The target is a peptidase M41 domain-containing protein from Gammaproteobacteria.

Target sequence: MTIKKEAAFHEAAHAVTAYYSKFHSIVLGIDLEDYGAGEIFVSLSKSKCIENGKPPSAETAKDKEVSKELAVILCSGYVGELIAAETDPSLNPSRSSAGPDYQLAVQNLKAAGLSHKYDFHHDNARTFLESKWDVVNKLAEHLFSVKKESAENIIKFIENA

Starting minibinder: DDVDYVVIYFRRRSKPDVDVLADRILESARDARRISIYDPPNDEIVTAKNAEEAAEFLRRLRR

The predicted pose of the binder on its target:
């Protein structure tokens, strides 16, 4: 399967959004080859939770602020594709490829007792990604070139961008 | 340092990829109490209660 540049922007957007988040971190890296559309792992971060006044436990995943943040991170993949396509018309954003992200966002919002509508979080993701677009773009180009990258190297890339 | 969940997308897999992923989860997400795995053949999200359940699910997909 040919790796699509949209997937690089999708995963880069997730990574940058998680990197700057208050409660979540990138773990296990990014791989564009093995799943046809890319993959990323995001987890609740103990150290970030402590820094931002939340218990460093799995129960914090149900905190309303934490769940809203995760929804923004999950929506950011498709939004990254949209922004990229605004400057490169050859890119073809795919909402259907982001189906799992939006399904998971809905599930996590519902588990926190929140509205399962993701529109607000989608719009917040766009505002954030526009403010960091240079970083997202650089990371996406790097990922498209190397196809696979460790969480440590992704974090270093973002820190030095 | 991480405690909660891992989002994984699946399509077709070689055996080494599934085993490597399961091992990475057991090493890196040992303390997780919720791991969400996307199962592309069934277009479903499966939620495991811990790293051991997630790894077991992944190894069953190897077939």
């Amino acid at each position: 399967m040919t790796i699509k540049k949209e997937a690089a922007f999708h995963e880069a957007a997730h990574a940058v959004t998680a990197y700057y988040s208050k409660f979540h971190s990138i773990v296990l890296g990014i791989d564009l080859e093995d799943y046809g559309a890319g993959e990323i792992f995001v987890s609740l971060s103990k150290s970030k939770c402590i820094e931002n006044g939340k218990p460093p436990s799995a129960e914090t995943a149900k905190d309303k602020e934490v769940s809203k943040e995760l929804a923004v991170i999950l929506c950011s993949g498709y939004v990254g594709e949209l922004i990229a396509a605004e400057t490169d018309p050859s890119l073809n954003p795919s909402r259907s490829s982001a189906g799992p992200d939006y399904q998971l966002a809905v599930q996590n919002l519902k588990a926190a007792g929140l509205s399962h509508k993701y529109d607000f979080h989608h719009d917040n993701a766009r505002t954030f990604l526009e403010s960091k677009w240079d970083v997202v773009n650089k990371l996406a180009e790097h990922l498209f070139s190397v196809k696979k990258e460790s969480a440590e190297n992704i974090i270093k890339f973002i820190e030095n961008a | 340092d991480d405690v909660d969940y891992v989002v994984i997308y699946f399509r077709r897999r070689s055996k080494p990829d599934v085993d490597v992923l399961a091992d990475r989860i057991l090493e890196s997400a040992r303390d997780a109490r919720r791991i969400s795995i996307y199962d592309p053949p069934n277009d479903e999200i499966v939620t495991a209660k811990n790293a051991e359940e997630a790894a077991e699910f992944l190894r069953r997909l190897r077939r």

All structures and binding outcomes here come from computed models, and none has been measured.

The first mutant swaps binder Tyr5 to Asn, Tyr9 to Asp and Leu21 to Glu, and is predicted to bind worse than the start. Large, hydrophobic side chains give way to polar ones in the first strand and helix. Neither design docks convincingly, so contacts can't tell us why.

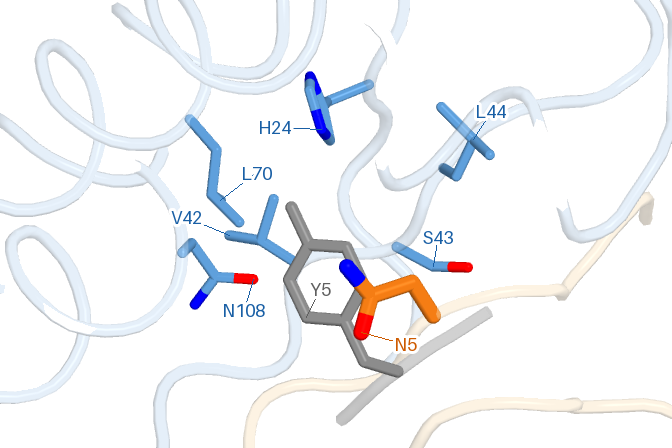
Binder Tyr5 to Asn near target His24, Leu44 and Leu70, with the old side chain gray, the new one orange and target residues blue. Here and below, any dashes link polar atoms that lie close in one sampled model; only those that persist from model to model count as bonds in the text.

Applied to the start, Arg24 to Leu in the first helix, with Ser36 to Thr and Tyr38 to Ile in the second strand, disfavors predicted binding. Again there is no reliable pose to interpret.

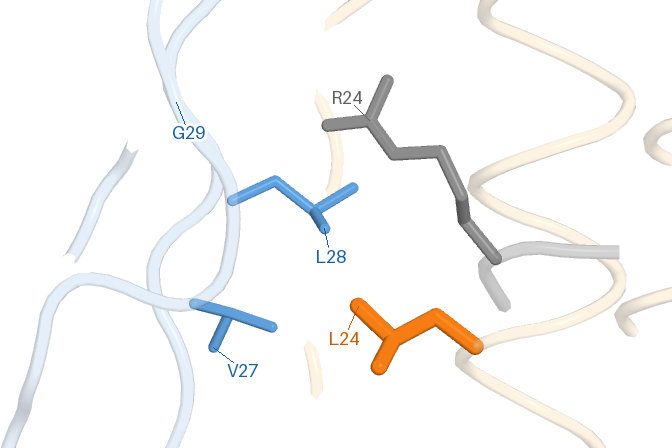
Binder Arg24 to Leu near target Val27 and Leu28.

According to the prediction, Asp4 to Leu, Tyr9 to Lys and Arg33 to Gln make the binder far better at holding the target. A definite pose appears. In the first strand, Leu4 pairs its backbone with target Leu44 and nestles against that residue, Lys46, Pro56 and Ser57, while Lys9 lies against target Pro100 and forms a salt bridge with Asp101. Gln33, in a loop, hydrogen-bonds to the backbone of target Ala58. Burying a leucine and complementing an acid both make chemical sense, though the credit can't be divided. This mutant becomes the incumbent, the best design so far.

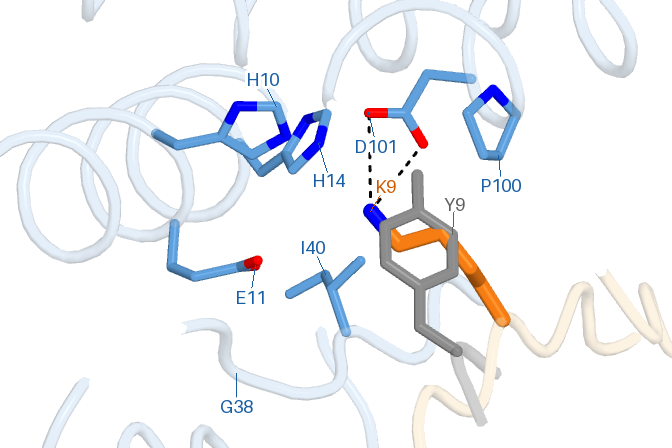
Binder Tyr9 to Lys with target Pro100 and Asp101.

Leu4 to Phe, Tyr5 to Met and Ser28 to Met leave a weaker predicted binder than the incumbent. The pose becomes uncertain. Leu4 and Tyr5 both paired with target Leu44, and Tyr5 also rested on target Ala58 and Ala61, whereas Ser28 only grazed the target. Shape may matter here as well as hydrophobicity.

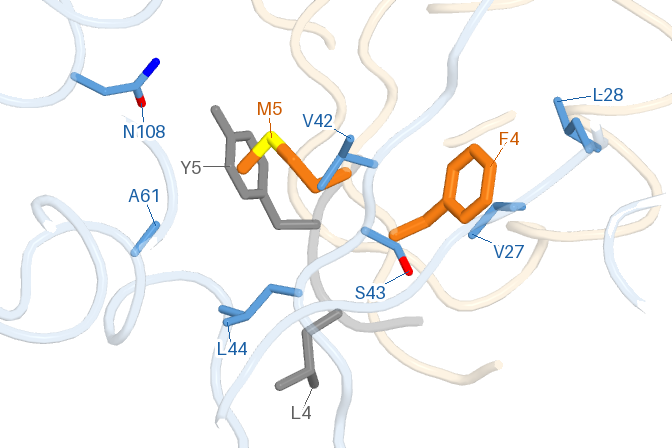
Binder Leu4 to Phe and Tyr5 to Met, laid onto the earlier pose, near target Val42, Leu44 and Ala61.

The mutant with Val6 to Ala, Val18 to Arg and Ser36 to Ile probably binds better, by the model's estimate. The swapped residues explain little: Ala6 still skims the target strand, Arg18 in the helix has no lasting contact, and Ile36 only brushes target Leu104. Elsewhere, binder Leu4 gains packing with target Ser45 and Cys49, and binder Arg11 gains a salt bridge to target Glu11, while binder Val7 leaves target Leu104. The binder may simply sit differently. All three swaps carry forward.

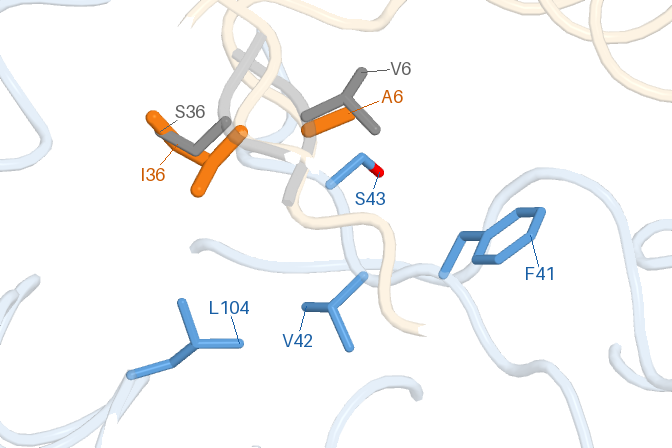
Binder Val6 to Ala and Ser36 to Ile near target Val42, Ser43 and Leu104.

On this incumbent, Arg11 to Ser, Lys15 to Arg and Gln33 to Arg strongly disfavor modelled binding. The short Ser11 loses the loop arginine's hydrogen bond to target His10 and salt bridge to target Glu11. Arg33 gives up glutamine's hydrogen bond to target Ala58, while position 15 stays marginal. Either loop could account for the drop.

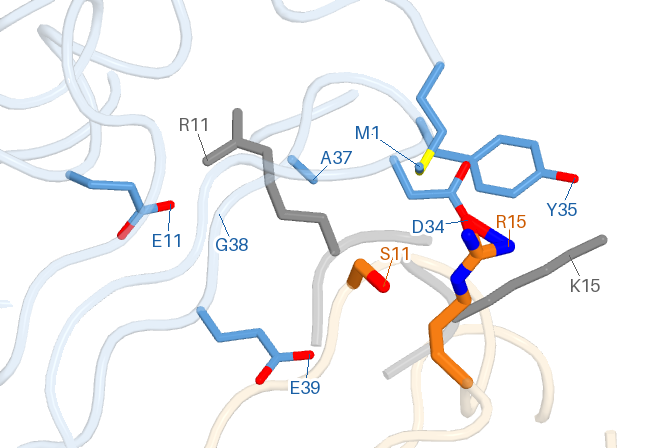
Binder Arg11 to Ser and Lys15 to Arg near target Glu11 and Asp34.

Asp2 to Asn, Arg11 to Thr and Asp43 to Glu are predicted to make the binder worse at holding the target. Asn2 keeps the backbone pairing with target Lys46 but loses the hydrogen bonds to target Ser45 and Ser47, perhaps because a carboxylate accepts them better. Binder Asp1 picks up bonds to those serines instead. Thr11 also loses target His10 and Glu11, and position 43 had little contact to lose.

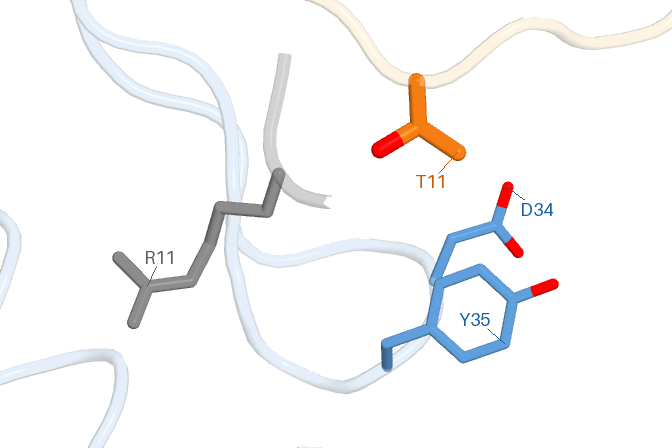
Binder Arg11 to Thr near target Asp34 and Tyr35, with the old binder laid onto the new pose.

Leu4 to Gln, Leu21 to Asn and Tyr38 to His leave a far weaker binder in the prediction. No dependable pose remains. Leu4 occupied the patch around target Leu44, Leu21 leaned on target Phe41, and Tyr38 covered target Pro100. Each replacement is more polar and plausibly less suited to those surfaces.

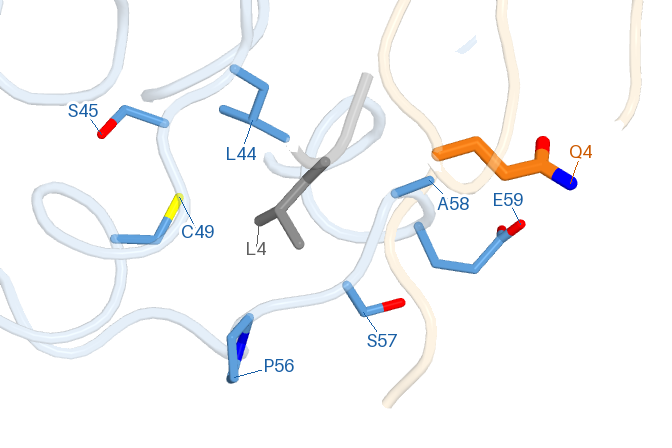
Binder Leu4 to Gln, laid onto the earlier pose, near target Leu44, Cys49 and Pro56.

The Pro40 to Tyr mutant is expected to bind the target better. This loop proline had no stable contact, whereas tyrosine packs against target Pro100, and aromatic rings are good partners for proline. Binder Val3 also gains contact with target Val27. Binder Arg11 loses its salt bridge to target Glu11, so that bridge appears dispensable. The gain belongs to this lone swap, which joins the incumbent.

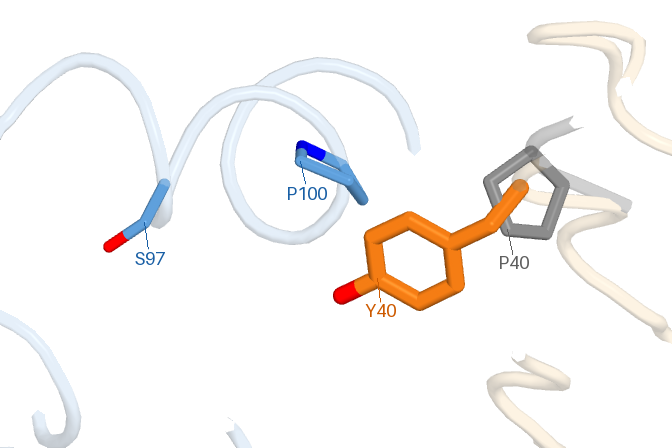
Binder Pro40 to Tyr with target Ser97 and Pro100.

Together, Val7 to Thr, Ile8 to Leu and Val20 to Asp disfavor computed binding. Thr7 keeps the strand pairing with target Val42 but lacks the incumbent's packing on target Leu104, and Leu8 loses isoleucine's contact with target Phe41. Position 20 stays off the interface. Binder Tyr5 trades target His24 and Leu70 for a hydrogen bond to Asn108, which suggests the strand has shifted.

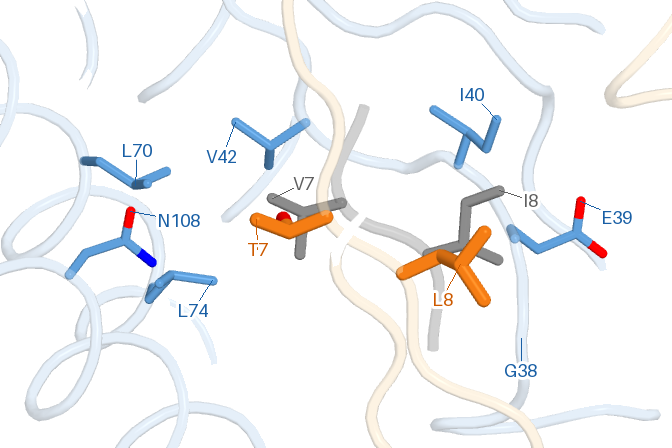
Binder Val7 to Thr and Ile8 to Leu near target Ile40, Val42 and Leu70.

In the model, Leu21 to Ala, Arg24 to Phe and Asp43 to Asn make the binder much worse at holding the target. Ala21 no longer reaches target Phe41, and Asn43 loses a faint touch on target Gln103. Phe24 does pack against target Leu28, and binder Arg12 gains a salt bridge to target Asp34, but binder Leu4 and Tyr5 shed contacts. The new interactions apparently don't make up for the lost packing.

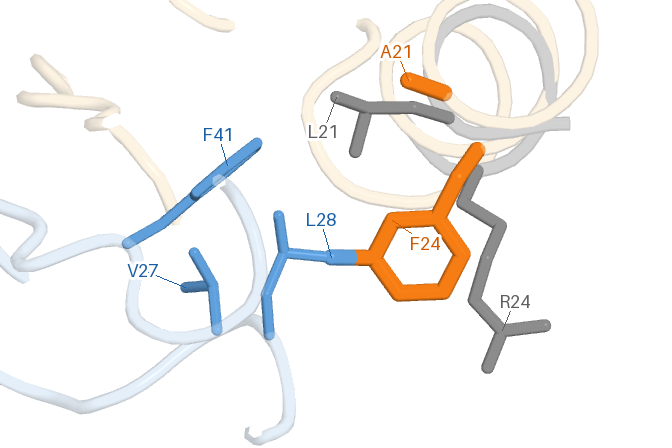
Binder Arg24 to Phe and Leu21 to Ala near target Leu28 and Phe41.

Val3 to Pro, Arg13 to Phe and Ile36 to Ala leave a much weaker predicted binder. Pro3 retains target Val27 but loses Ser43, and neighboring binder Asp2 loses its hold on target Ser45 and the Ser47 backbone. Proline may constrain the approach to the first strand. Positions 13 and 36 have little or no target contact either way.

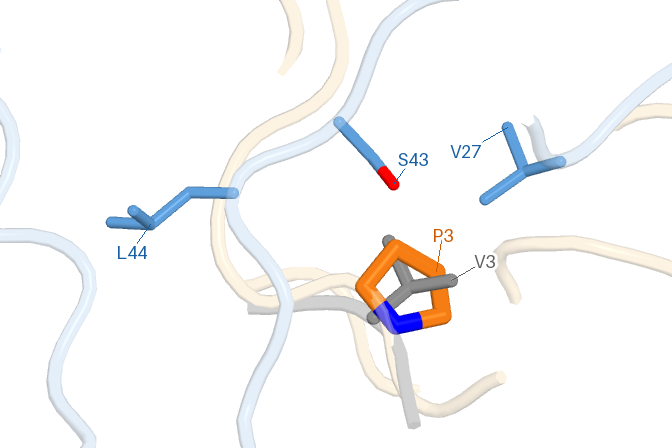
Binder Val3 to Pro with target Val27, Ser43 and Leu44.

The mutant with Ile8 to Gln, Ser28 to Met and Gln33 to Ile probably binds far worse, going by the prediction. Its docking is unresolved. Ile8 offered target Phe41 a nonpolar surface and Gln33 offered target Ala58 a hydrogen bond, so both swaps plausibly put the opposite chemistry where it doesn't suit. Met28 could also contribute.

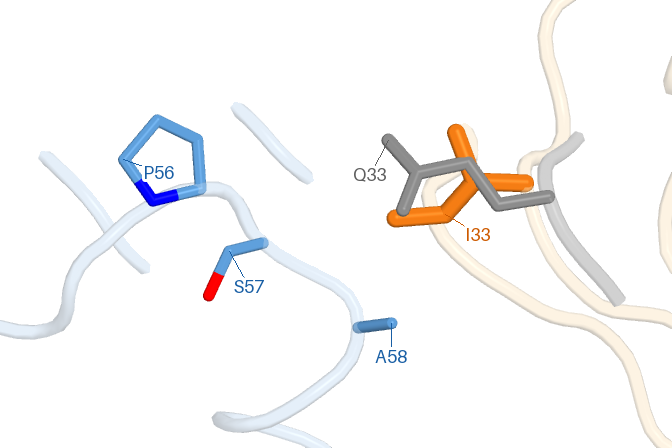
Binder Gln33 to Ile near target Pro56, Ser57 and Ala58.

Applied to the incumbent, Leu4 to Asp, Ala6 to Val and Arg11 to Ser heavily disfavor predicted binding. The model again can't place the binder. Ala6 had only glancing contacts, and Arg11 now bonded through its backbone to target Asp34. Putting a charge into Leu4's packed site is the likeliest culprit: every design without leucine there lacks a trustworthy pose, although it is never swapped alone.

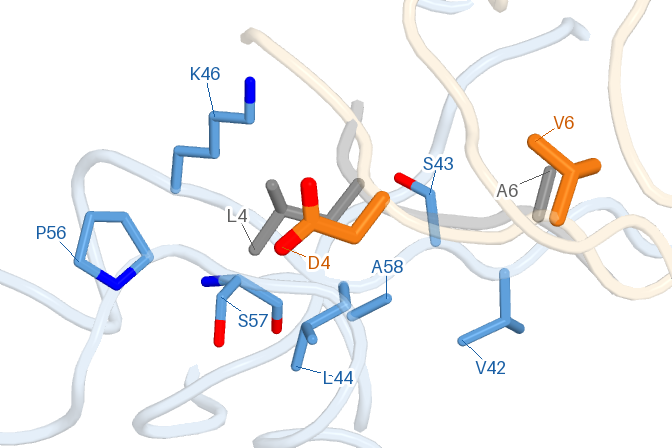
Binder Leu4 to Asp and Ala6 to Val near target Val42, Leu44 and Pro56.

Val7 to Thr by itself is predicted to make the binder worse at holding the target. Threonine keeps both the pairing with target Val42 and the packing on Leu104. However, binder Leu4 loses target Cys49, and binder Tyr5 loses target His24 and Ala58. A hydroxyl in place of a methyl may be uncomfortable in this nonpolar spot and unsettle the strand.

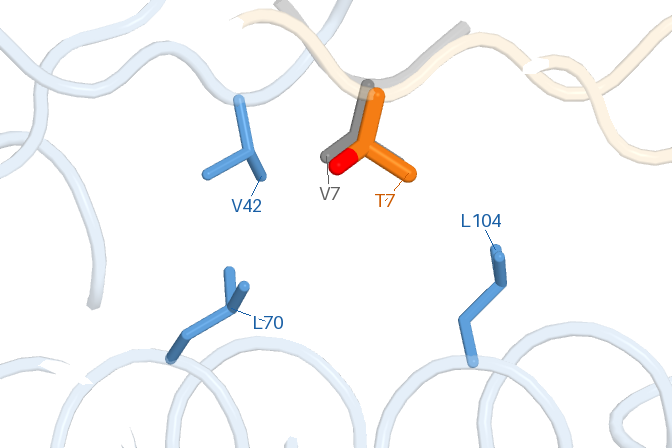
Binder Val7 to Thr with target Val42, Leu70 and Leu104.

Ile35 to Val leaves an about equally good binder in the model. Neither side chain at this second-strand position keeps any contact with the target, which likely explains the indifference. The incumbent stays.

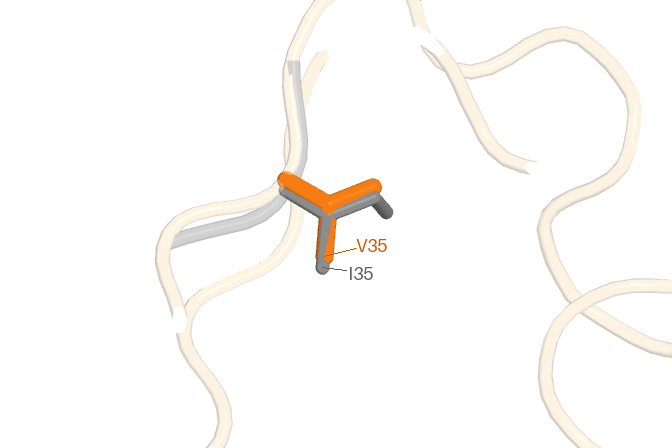
Binder Ile35 to Val, with no target residue close enough to draw.

The best design overall is the Pro40 to Tyr mutant, which also carries Asp4 to Leu, Val6 to Ala, Tyr9 to Lys, Val18 to Arg, Arg33 to Gln and Ser36 to Ile. It has a confidently modelled interface and is predicted to bind far better than the start.

Final sequence: DDVLYAVIKFRRRSKPDRDVLADRILESARDAQRIIIYDYPNDEIVTAKNAEEAAEFLRRLRR

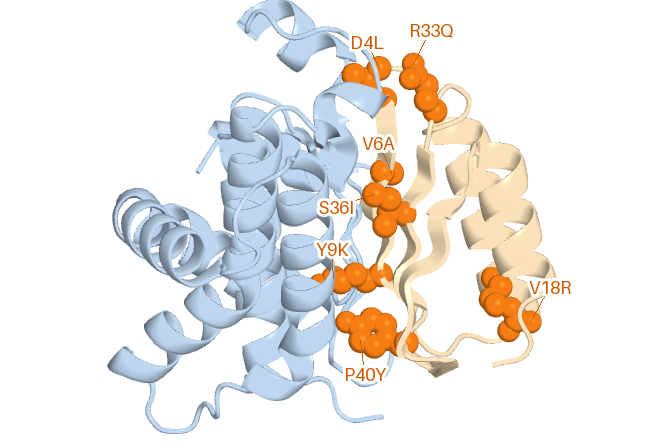
The final complex, with the target pale blue, the binder pale orange and side chains that differ from the start as orange spheres.

For this target, the predictions favor a binder strand that pairs with target Val42 to Lys46. That strand does best with leucine at position 4, Tyr5 against target Leu44 and hydrogen-bonded to His24, and nonpolar Val7 against target Leu104. Binder Asp2 bonds to target Ser45 and Ser47 at one end, and Lys9 complements target Asp101 at the other.

Around the strand, the models favor hydrophobic binder residues at 8 and 21 for target Phe41, aromatics at 38 and 40 for target Pro100, and a hydrogen-bond donor such as Gln33 for the target Ala58 backbone. Binder Arg34, bridging to target Glu59, and Ile45, against target Gln103, Leu104 and Gln107, also contribute contacts but are untested.

The predictions argue against polar residues at binder positions 4, 7, 8 and 21, shrinking Leu21, and proline at position 3. Only the preferences for Tyr40 over proline and Val7 over threonine rest on single swaps, so treat the others as inferences from grouped changes.